Student: The target is a metallo-beta-lactamase domain-containing protein from an unclassified Euryarchaeota, and the binder is a nanobody. Residues are numbered sequentially along each chain.
Target sequence: MNGIIILKSSVEWSAGGITLSVTHSPGHAPGHCTFHGHGVYHAGDLLFTAASGRVDLPGSDPTAQWWSVLFARGILRDLPQDWRLIPGHRYDWIDGSTPDWVSVAEALAHNYALNARELEVFKNLPFQRFDDDIAA
Starting nanobody: EVKLVESGGGLVQPGGSLRLSCAASGSIGPLDTMGWYRQTPGKQRDLVADITIDGTMKYGDSVKGRFTISRDNTKNTVYLQMNSLKPEDTAVYYCYGLRNRYNLYWGQGTQVTVSS

Backbone model:
Amino acid sequence: MNGIIILKSSVEWSAGGITLSVTHSPGHAPGHCTFHGHGVYHAGDLLFTAASGRVDLPGSDPTAQWWSVLFARGILRDLPQDWRLIPGHRYDWIDGSTPDWVSVAEALAHNYALNARELEVFKNLPFQRFDDDIAA
Amino acid sequence: EVKLVESGGGLVQPGGSLRLSCAASGSIGPLDTMGWYRQTPGKQRDLVADITIDGTMKYGDSVKGRFTISRDNTKNTVYLQMNSLKPEDTAVYYCYGLRNRYNLYWGQGTQVTVSS
């Protein structure tokens, strides 16, 4: 697919000899960020092991969340595939277990949000559908 | 370990009826929401209908008035009565269930074909 995508950049943050890449990832909240480095991807409320965090709260933006998920997919593809994706909240994996993390490879293969090919597919996922009457 | 098992699909003539069933297997308690999506060739998977554990129902616009969703919470089973079927209802129908908002489970799908 050929298209022009406005790419976000990551910035580095360092403390105590540890350097992490920080990526602005709005959607769940306007200030949401992810962090990666040292074998881990800290997904916050952008990605759970098999899902993505809610976007029906005040300040949420479903379109922004989808763009942030697309950007994350690009990052995850380029990371070592045995790194750990650590969600902000623990929910079930596809097999019904509730792990603390999954590998980057597993997330890329099976996370429902990472595998949404279009914005409308993302918005129609059962955990992202919202009643129109649920406004801030 | 949680599996959703659909039944009731098949071939039917336009104007006919089918009833789909989907049971959650395993030792899981009732799911918060159960329902159905369908996927036609070349299209996205779209909501058909779902029903919450307390009985709140939602229908896709194209099926309102023709399809009726119901559930039996003691059997952890959801039903879809499909009346006045049209060729455009031809699709694979996937049962789904949610627990705790994000714990999503899908069935394997059952084919419904409406053809003269």
Every structure and every change in binding discussed here is computed, not measured, so whether any candidate really binds is unknown. The first candidate is R101Y, in CDR3. In what direction, if any, does it move binding to the target?

Tutor: Downward, by prediction. In the parent, the binder's R101 forms a salt bridge with the target's D56 and lies against the target's R54 and F130. Y101 keeps only the R54 contact. The likely reason is charge: neutral tyrosine cannot pair with acidic D56 as arginine does. The parent stays as it was.

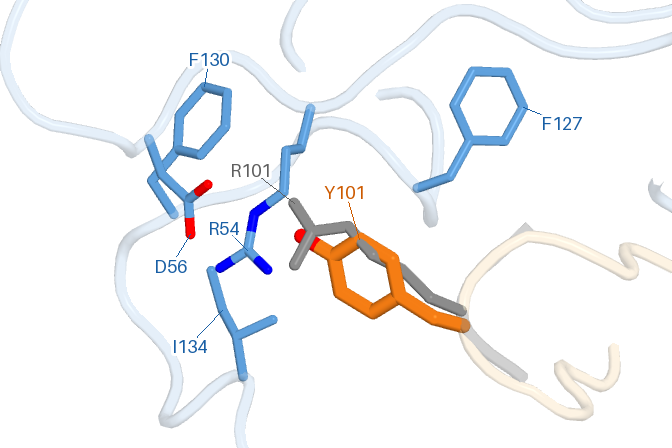
R101Y, with the old side chain in gray, the new one in orange and the target's R54, D56, F127, F130 and I134 in blue. Here and below, any dashes link polar atoms that lie close in one sampled model; only those that persist from model to model count as bonds in the text.

Student: Next is a double substitution further along CDR3, Y102K with L104K. Does this candidate gain or lose affinity for the target compared with the parent?

Tutor: It is predicted to lose affinity, and by a large margin. The binder's Y102 nestles among the target's F48, A51, G53, R54, Y91 and F127 and hydrogen-bonds to the backbone of R54, while L104 rests on Y112, P126 and F127. The model cannot place either lysine reliably. Charged side chains probably suit these largely hydrophobic surroundings poorly, though the pair doesn't show which lysine costs more. The parent is unchanged.

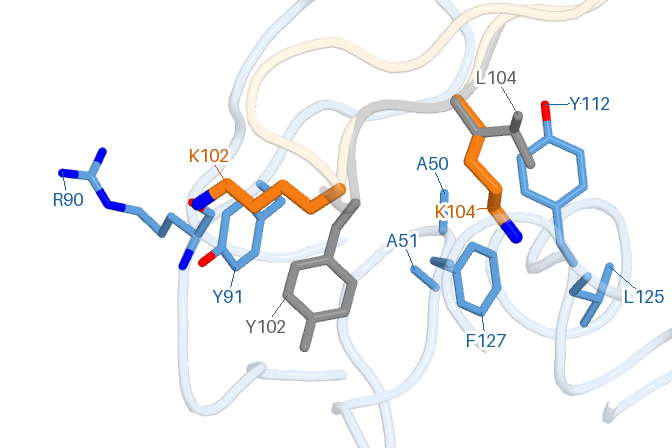
Y102K and L104K, laid onto the earlier design's pose, with the target's A50, A51, R90, Y91, Y112, L125 and F127.

Student: Between those two positions sits N103. How does N103S alter the interaction between the binder and the target?

Tutor: The interaction is enhanced in the prediction, a plain improvement. N103 touches the target's Y91 and D92 and hydrogen-bonds to both the backbone and the side chain of D92. S103 keeps the backbone hydrogen bond and the contact with D92 but gives up Y91. Elsewhere, the binder's R101 loses its salt bridge with D56. The contact list, if anything, gets shorter, so it doesn't explain the gain. N103S is carried forward, and the parent now has S103.

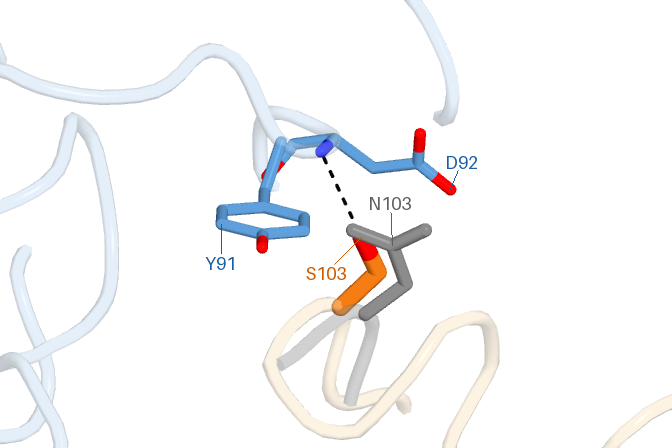
N103S beside the target's Y91 and D92.

Student: Now S103N, which restores the asparagine, comes together with R99K, also in CDR3. What happens to binding in this candidate?

Tutor: It likely goes down, a plain loss. The parent's R99 forms a salt bridge with the target's D92; K99 has no steady contact, even though it keeps the positive charge. N103 still hydrogen-bonds to the backbone of D92, and the binder's R101 regains its salt bridge with D56. Losing the R99 pairing may contribute, but the two substitutions can't be separated here. S103 and R99 stay in the parent.

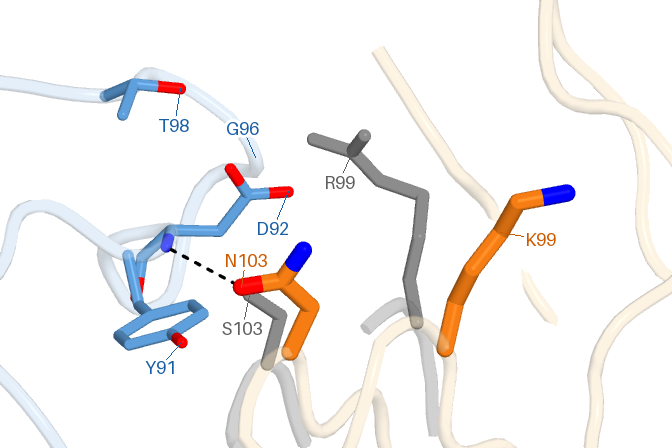
S103N and R99K, with the target's Y91, D92, G96 and T98.

Student: L104N tests position 104 by itself. Is binding to the target lower or higher after it?

Tutor: Lower, and the predicted drop is large. The parent's L104 sits against the target's Y112, P126 and F127. N104 still reaches Y112 and F127 but loses P126. A polar amide is probably a poor replacement for a greasy side chain in this spot, and since this is a single substitution, the loss belongs to it alone. The parent keeps L104.

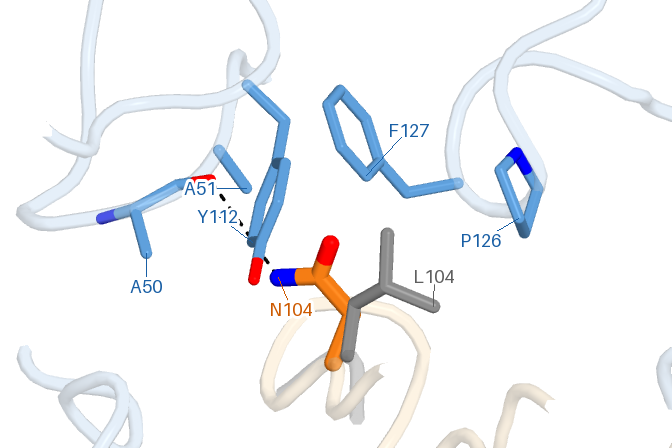
L104N near the target's A50, A51, Y112, P126 and F127.

Student: Moving to CDR2, this candidate combines T52N and K58Y. In what direction, if any, does it move binding?

Tutor: Downward, in the model's estimate, and plainly so. Neither T52 nor N52 has a steady target contact. K58 makes slight contact with the target's R129 and D132, and Y58 only with R129. The binder's Q44 also loses a hydrogen bond to the backbone of V121, while R101 regains its salt bridge with D56. These mixed, small changes don't clearly explain the loss, and neither substitution can be blamed separately. The parent stands.

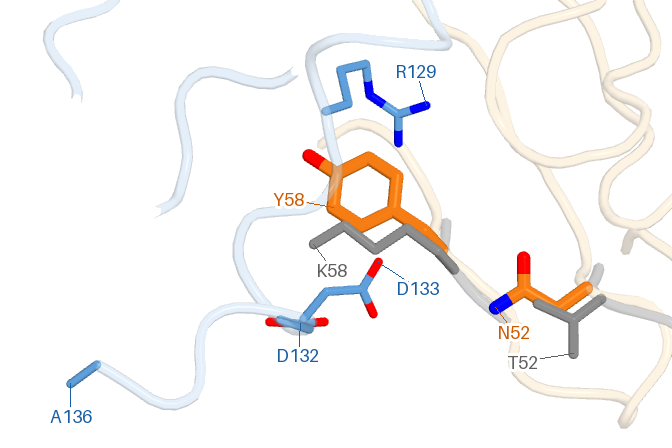
K58Y and T52N, with the target's R129, D132, D133 and A136.

Student: Back in CDR3, N100R swaps a neutral side chain for a charged one. Does the candidate gain or lose affinity, or neither?

Tutor: Neither; predicted affinity is about the same. N100 lies against the target's Y91, and so does R100. The new positive charge finds no acidic partner of its own, which may be why little changes. The parent keeps N100.

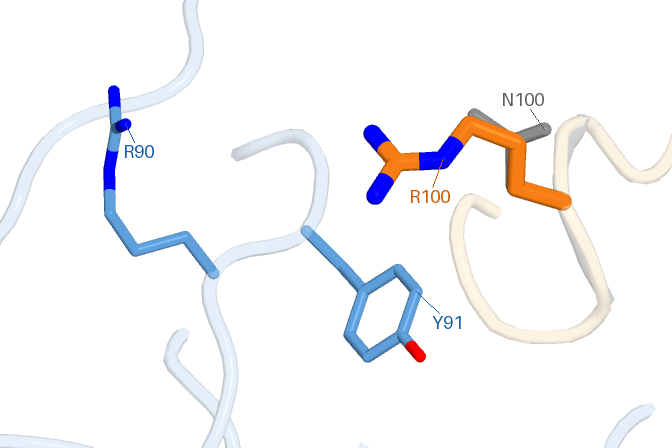
N100R with the target's R90 and Y91.

Student: The same N100R returns, now with I53S in CDR2. How does the pair alter the interaction?

Tutor: It leaves the predicted interaction essentially unaltered. R100 again rests on the target's Y91, as N100 does. Position 53 has no steady target contact with either isoleucine or serine, so it is reasonable that exchanging a hydrophobic residue for a polar one there matters little. Neither substitution is kept.

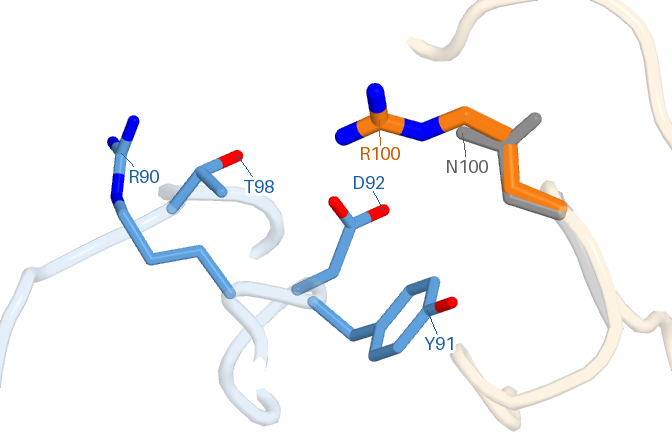
N100R, from the candidate that also carries I53S, with the target's R90, Y91, D92 and T98.

Student: N100R appears once more, this time with K58Y. What happens to binding?

Tutor: It likely goes up, a plain gain. K58 puts a positive charge near the target's R129, which is also positive; Y58 lies against R129 without that repulsion, a plausible benefit. R100 moves off Y91 and only grazes F130. The whole pose shifts too: the binder's D32 now meets F130, and Q44 hydrogen-bonds to the backbones of N115 and R117. N100R alone changes little, which points towards K58Y, but K58Y is never tested alone. Both are carried forward, so the parent now has Y58, R100 and S103.

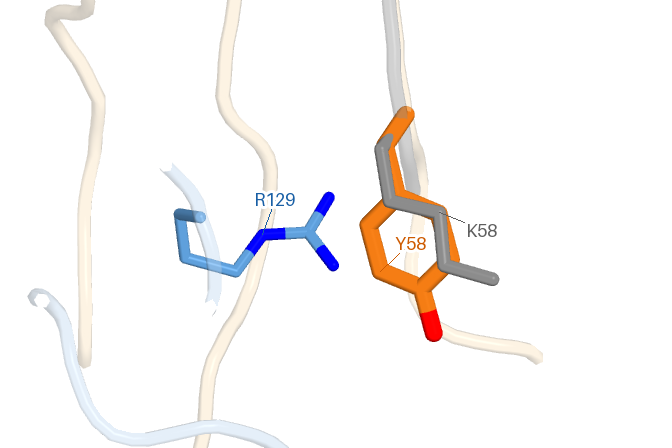
K58Y beside the target's R129, with the old binder laid onto the new pose.

Student: From that parent, R100F and Y102R are made together. Is binding lower or higher?

Tutor: Lower, with a large predicted loss. F100 settles against the target's Y91, where R100 only grazes F130. Y102 sits among F48, A51, Y91 and F127; R102 keeps Y91 and F127 but loses F48 and A51, and it lies against the target's R54. Placing a positive charge beside another is a likely cost, though the pose also shifts and the pair isn't separated. The parent remains.

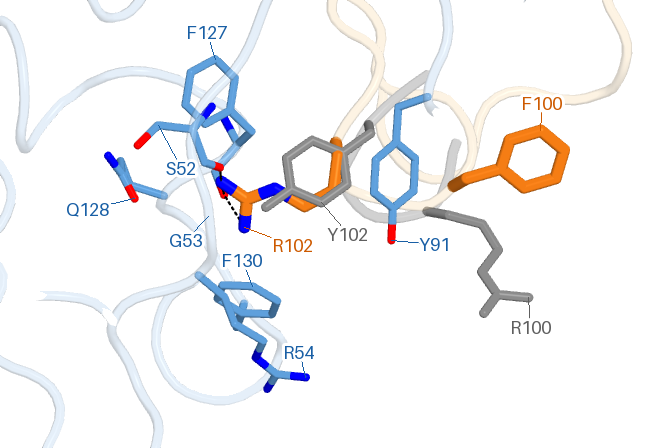
Y102R and R100F, with the target's S52, G53, R54, Y91, F127, Q128 and F130.

Student: R100G removes the side chain at position 100 altogether. In what direction, if any, does binding move?

Tutor: No direction; it is predicted to stay put. R100 and G100 both make only slight contact with the target's F130. The arginine side chain apparently contributes little in this pose. R100 stays in the parent all the same.

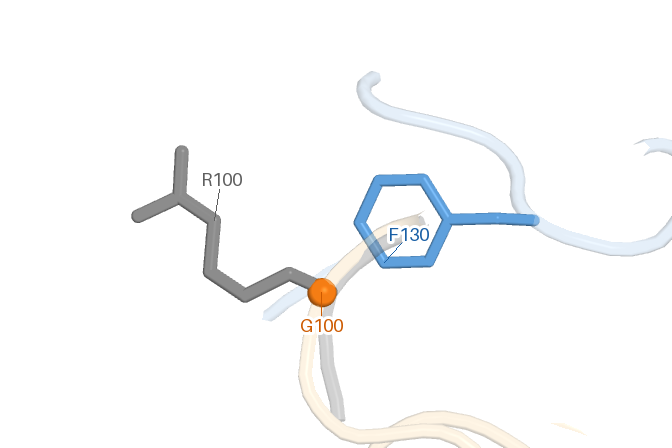
R100G near the target's F130.

Student: L104W keeps position 104 hydrophobic but makes it much larger. Does the candidate gain or lose affinity?

Tutor: It is expected to lose affinity, plainly. L104 rests on the target's Y112 and P126. W104 keeps Y112, loses P126, and adds A50, A51 and D92, along with hydrogen bonds to D92 and W93. Meanwhile the binder's Y37 and Q44 lose hydrogen bonds to the target's backbone. More contacts at one position don't guarantee better binding; the extra bulk may disturb its neighbours. The parent keeps L104.

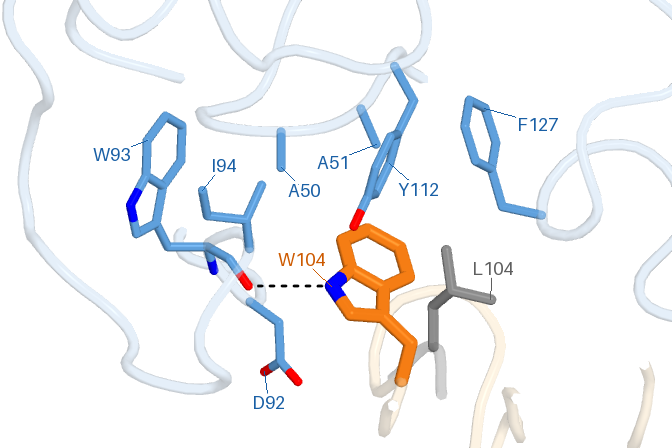
L104W with the target's A50, A51, D92, W93, I94, Y112 and F127.

Student: Here D50E in CDR2 joins Y96H in CDR3. How do they alter the interaction?

Tutor: The interaction is diminished in the prediction, a plain loss. E50 keeps D50's salt bridge with the target's R129, and H96 still touches P126 as Y96 does. Around them, the binder's D54 loses I134 and L98 loses R129, while L104 gains F127 and W106 gains Y112. The contacts don't settle the cause, and the two substitutions aren't separated. The parent is unchanged.

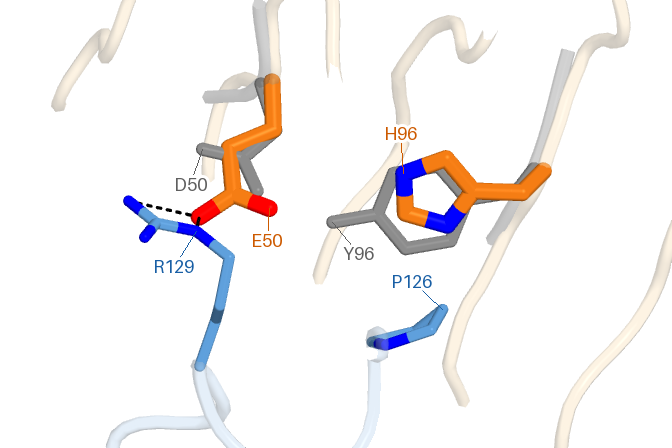
D50E and Y96H, with the target's P126 and R129.

Student: L104W comes back, paired with L98A. What happens to binding this time?

Tutor: It likely stays put, about level with the parent. L98 touches the target's P126, R129 and F130; A98 keeps only F130. W104 now sits on Y112, P126 and F127. Since L104W alone is predicted to be worse, the smaller alanine may make room for the tryptophan. Neither substitution is adopted.

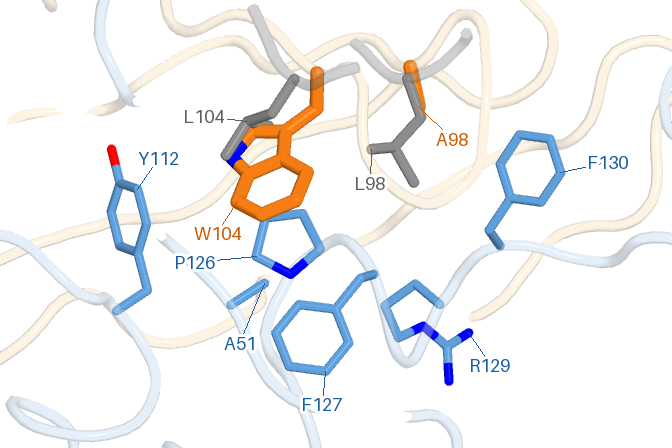
L104W and L98A, with the target's A51, Y112, P126, F127, R129 and F130.

Student: Another CDR3 pair is L98F with R101F. Is binding lower or higher?

Tutor: Lower, and the predicted loss is large. R101 forms a salt bridge with the target's D56, hydrogen-bonds to the backbone of F127 and lies against R54, F127 and F130. Phenylalanine cannot replace that charge, which probably matters, but the model places neither new side chain reliably and the pair isn't separated. The parent stays.

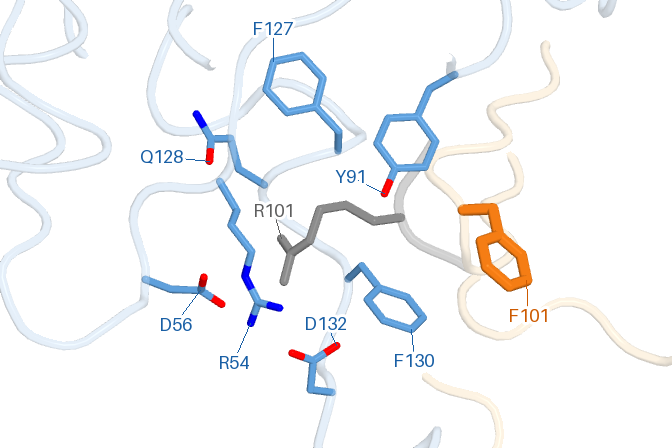
R101F, laid onto the earlier design's pose, with the target's R54, D56, Y91, F127, Q128, F130 and D132.

Student: Which design comes out best overall?

Tutor: The parent carrying K58Y, N100R and N103S. It is predicted to bind far better than the starting nanobody.
Best design: EVKLVESGGGLVQPGGSLRLSCAASGSIGPLDTMGWYRQTPGKQRDLVADITIDGTMYYGDSVKGRFTISRDNTKNTVYLQMNSLKPEDTAVYYCYGLRRRYSLYWGQGTQVTVSS

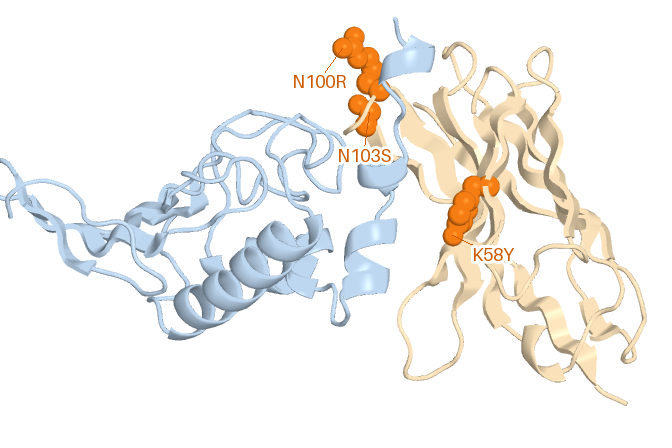
The whole final complex, with the target in pale blue, the binder in pale orange and the side chains that differ from the start as orange spheres.

Student: So what does this target want from a binder?

Tutor: The predictions favor a CDR3 that fits a mostly hydrophobic patch with charges at its edge. Position 102 favors tyrosine, set among the target's F48, A51, Y91 and F127; both candidates that put a positive charge there fall far behind, though each carries a second substitution. Position 104 favors a compact hydrophobic residue against Y112 and P126. Asparagine is costly there, and tryptophan is tolerated only alongside L98A.

Position 101 favors arginine, whose charge can pair with D56; tyrosine is worse, and phenylalanine is far worse in company with L98F. At 103, a small polar serine beside D92 is favored over asparagine, for reasons the contacts don't reveal.

In CDR2, an acidic residue at 50 pairs with the target's R129. Aspartate is the safer choice, since glutamate has only been tried with Y96H, and that pair is worse. Tyrosine at 58 looks suitable beside R129, but with some doubt: it accompanies a gain with N100R and a loss with T52N. Positions 53 and 100 look permissive, so they are poor places to seek large gains. What to avoid is polar or charged side chains at 104, positive charge at 102, loss of the charge at 101, and added bulk without room for it.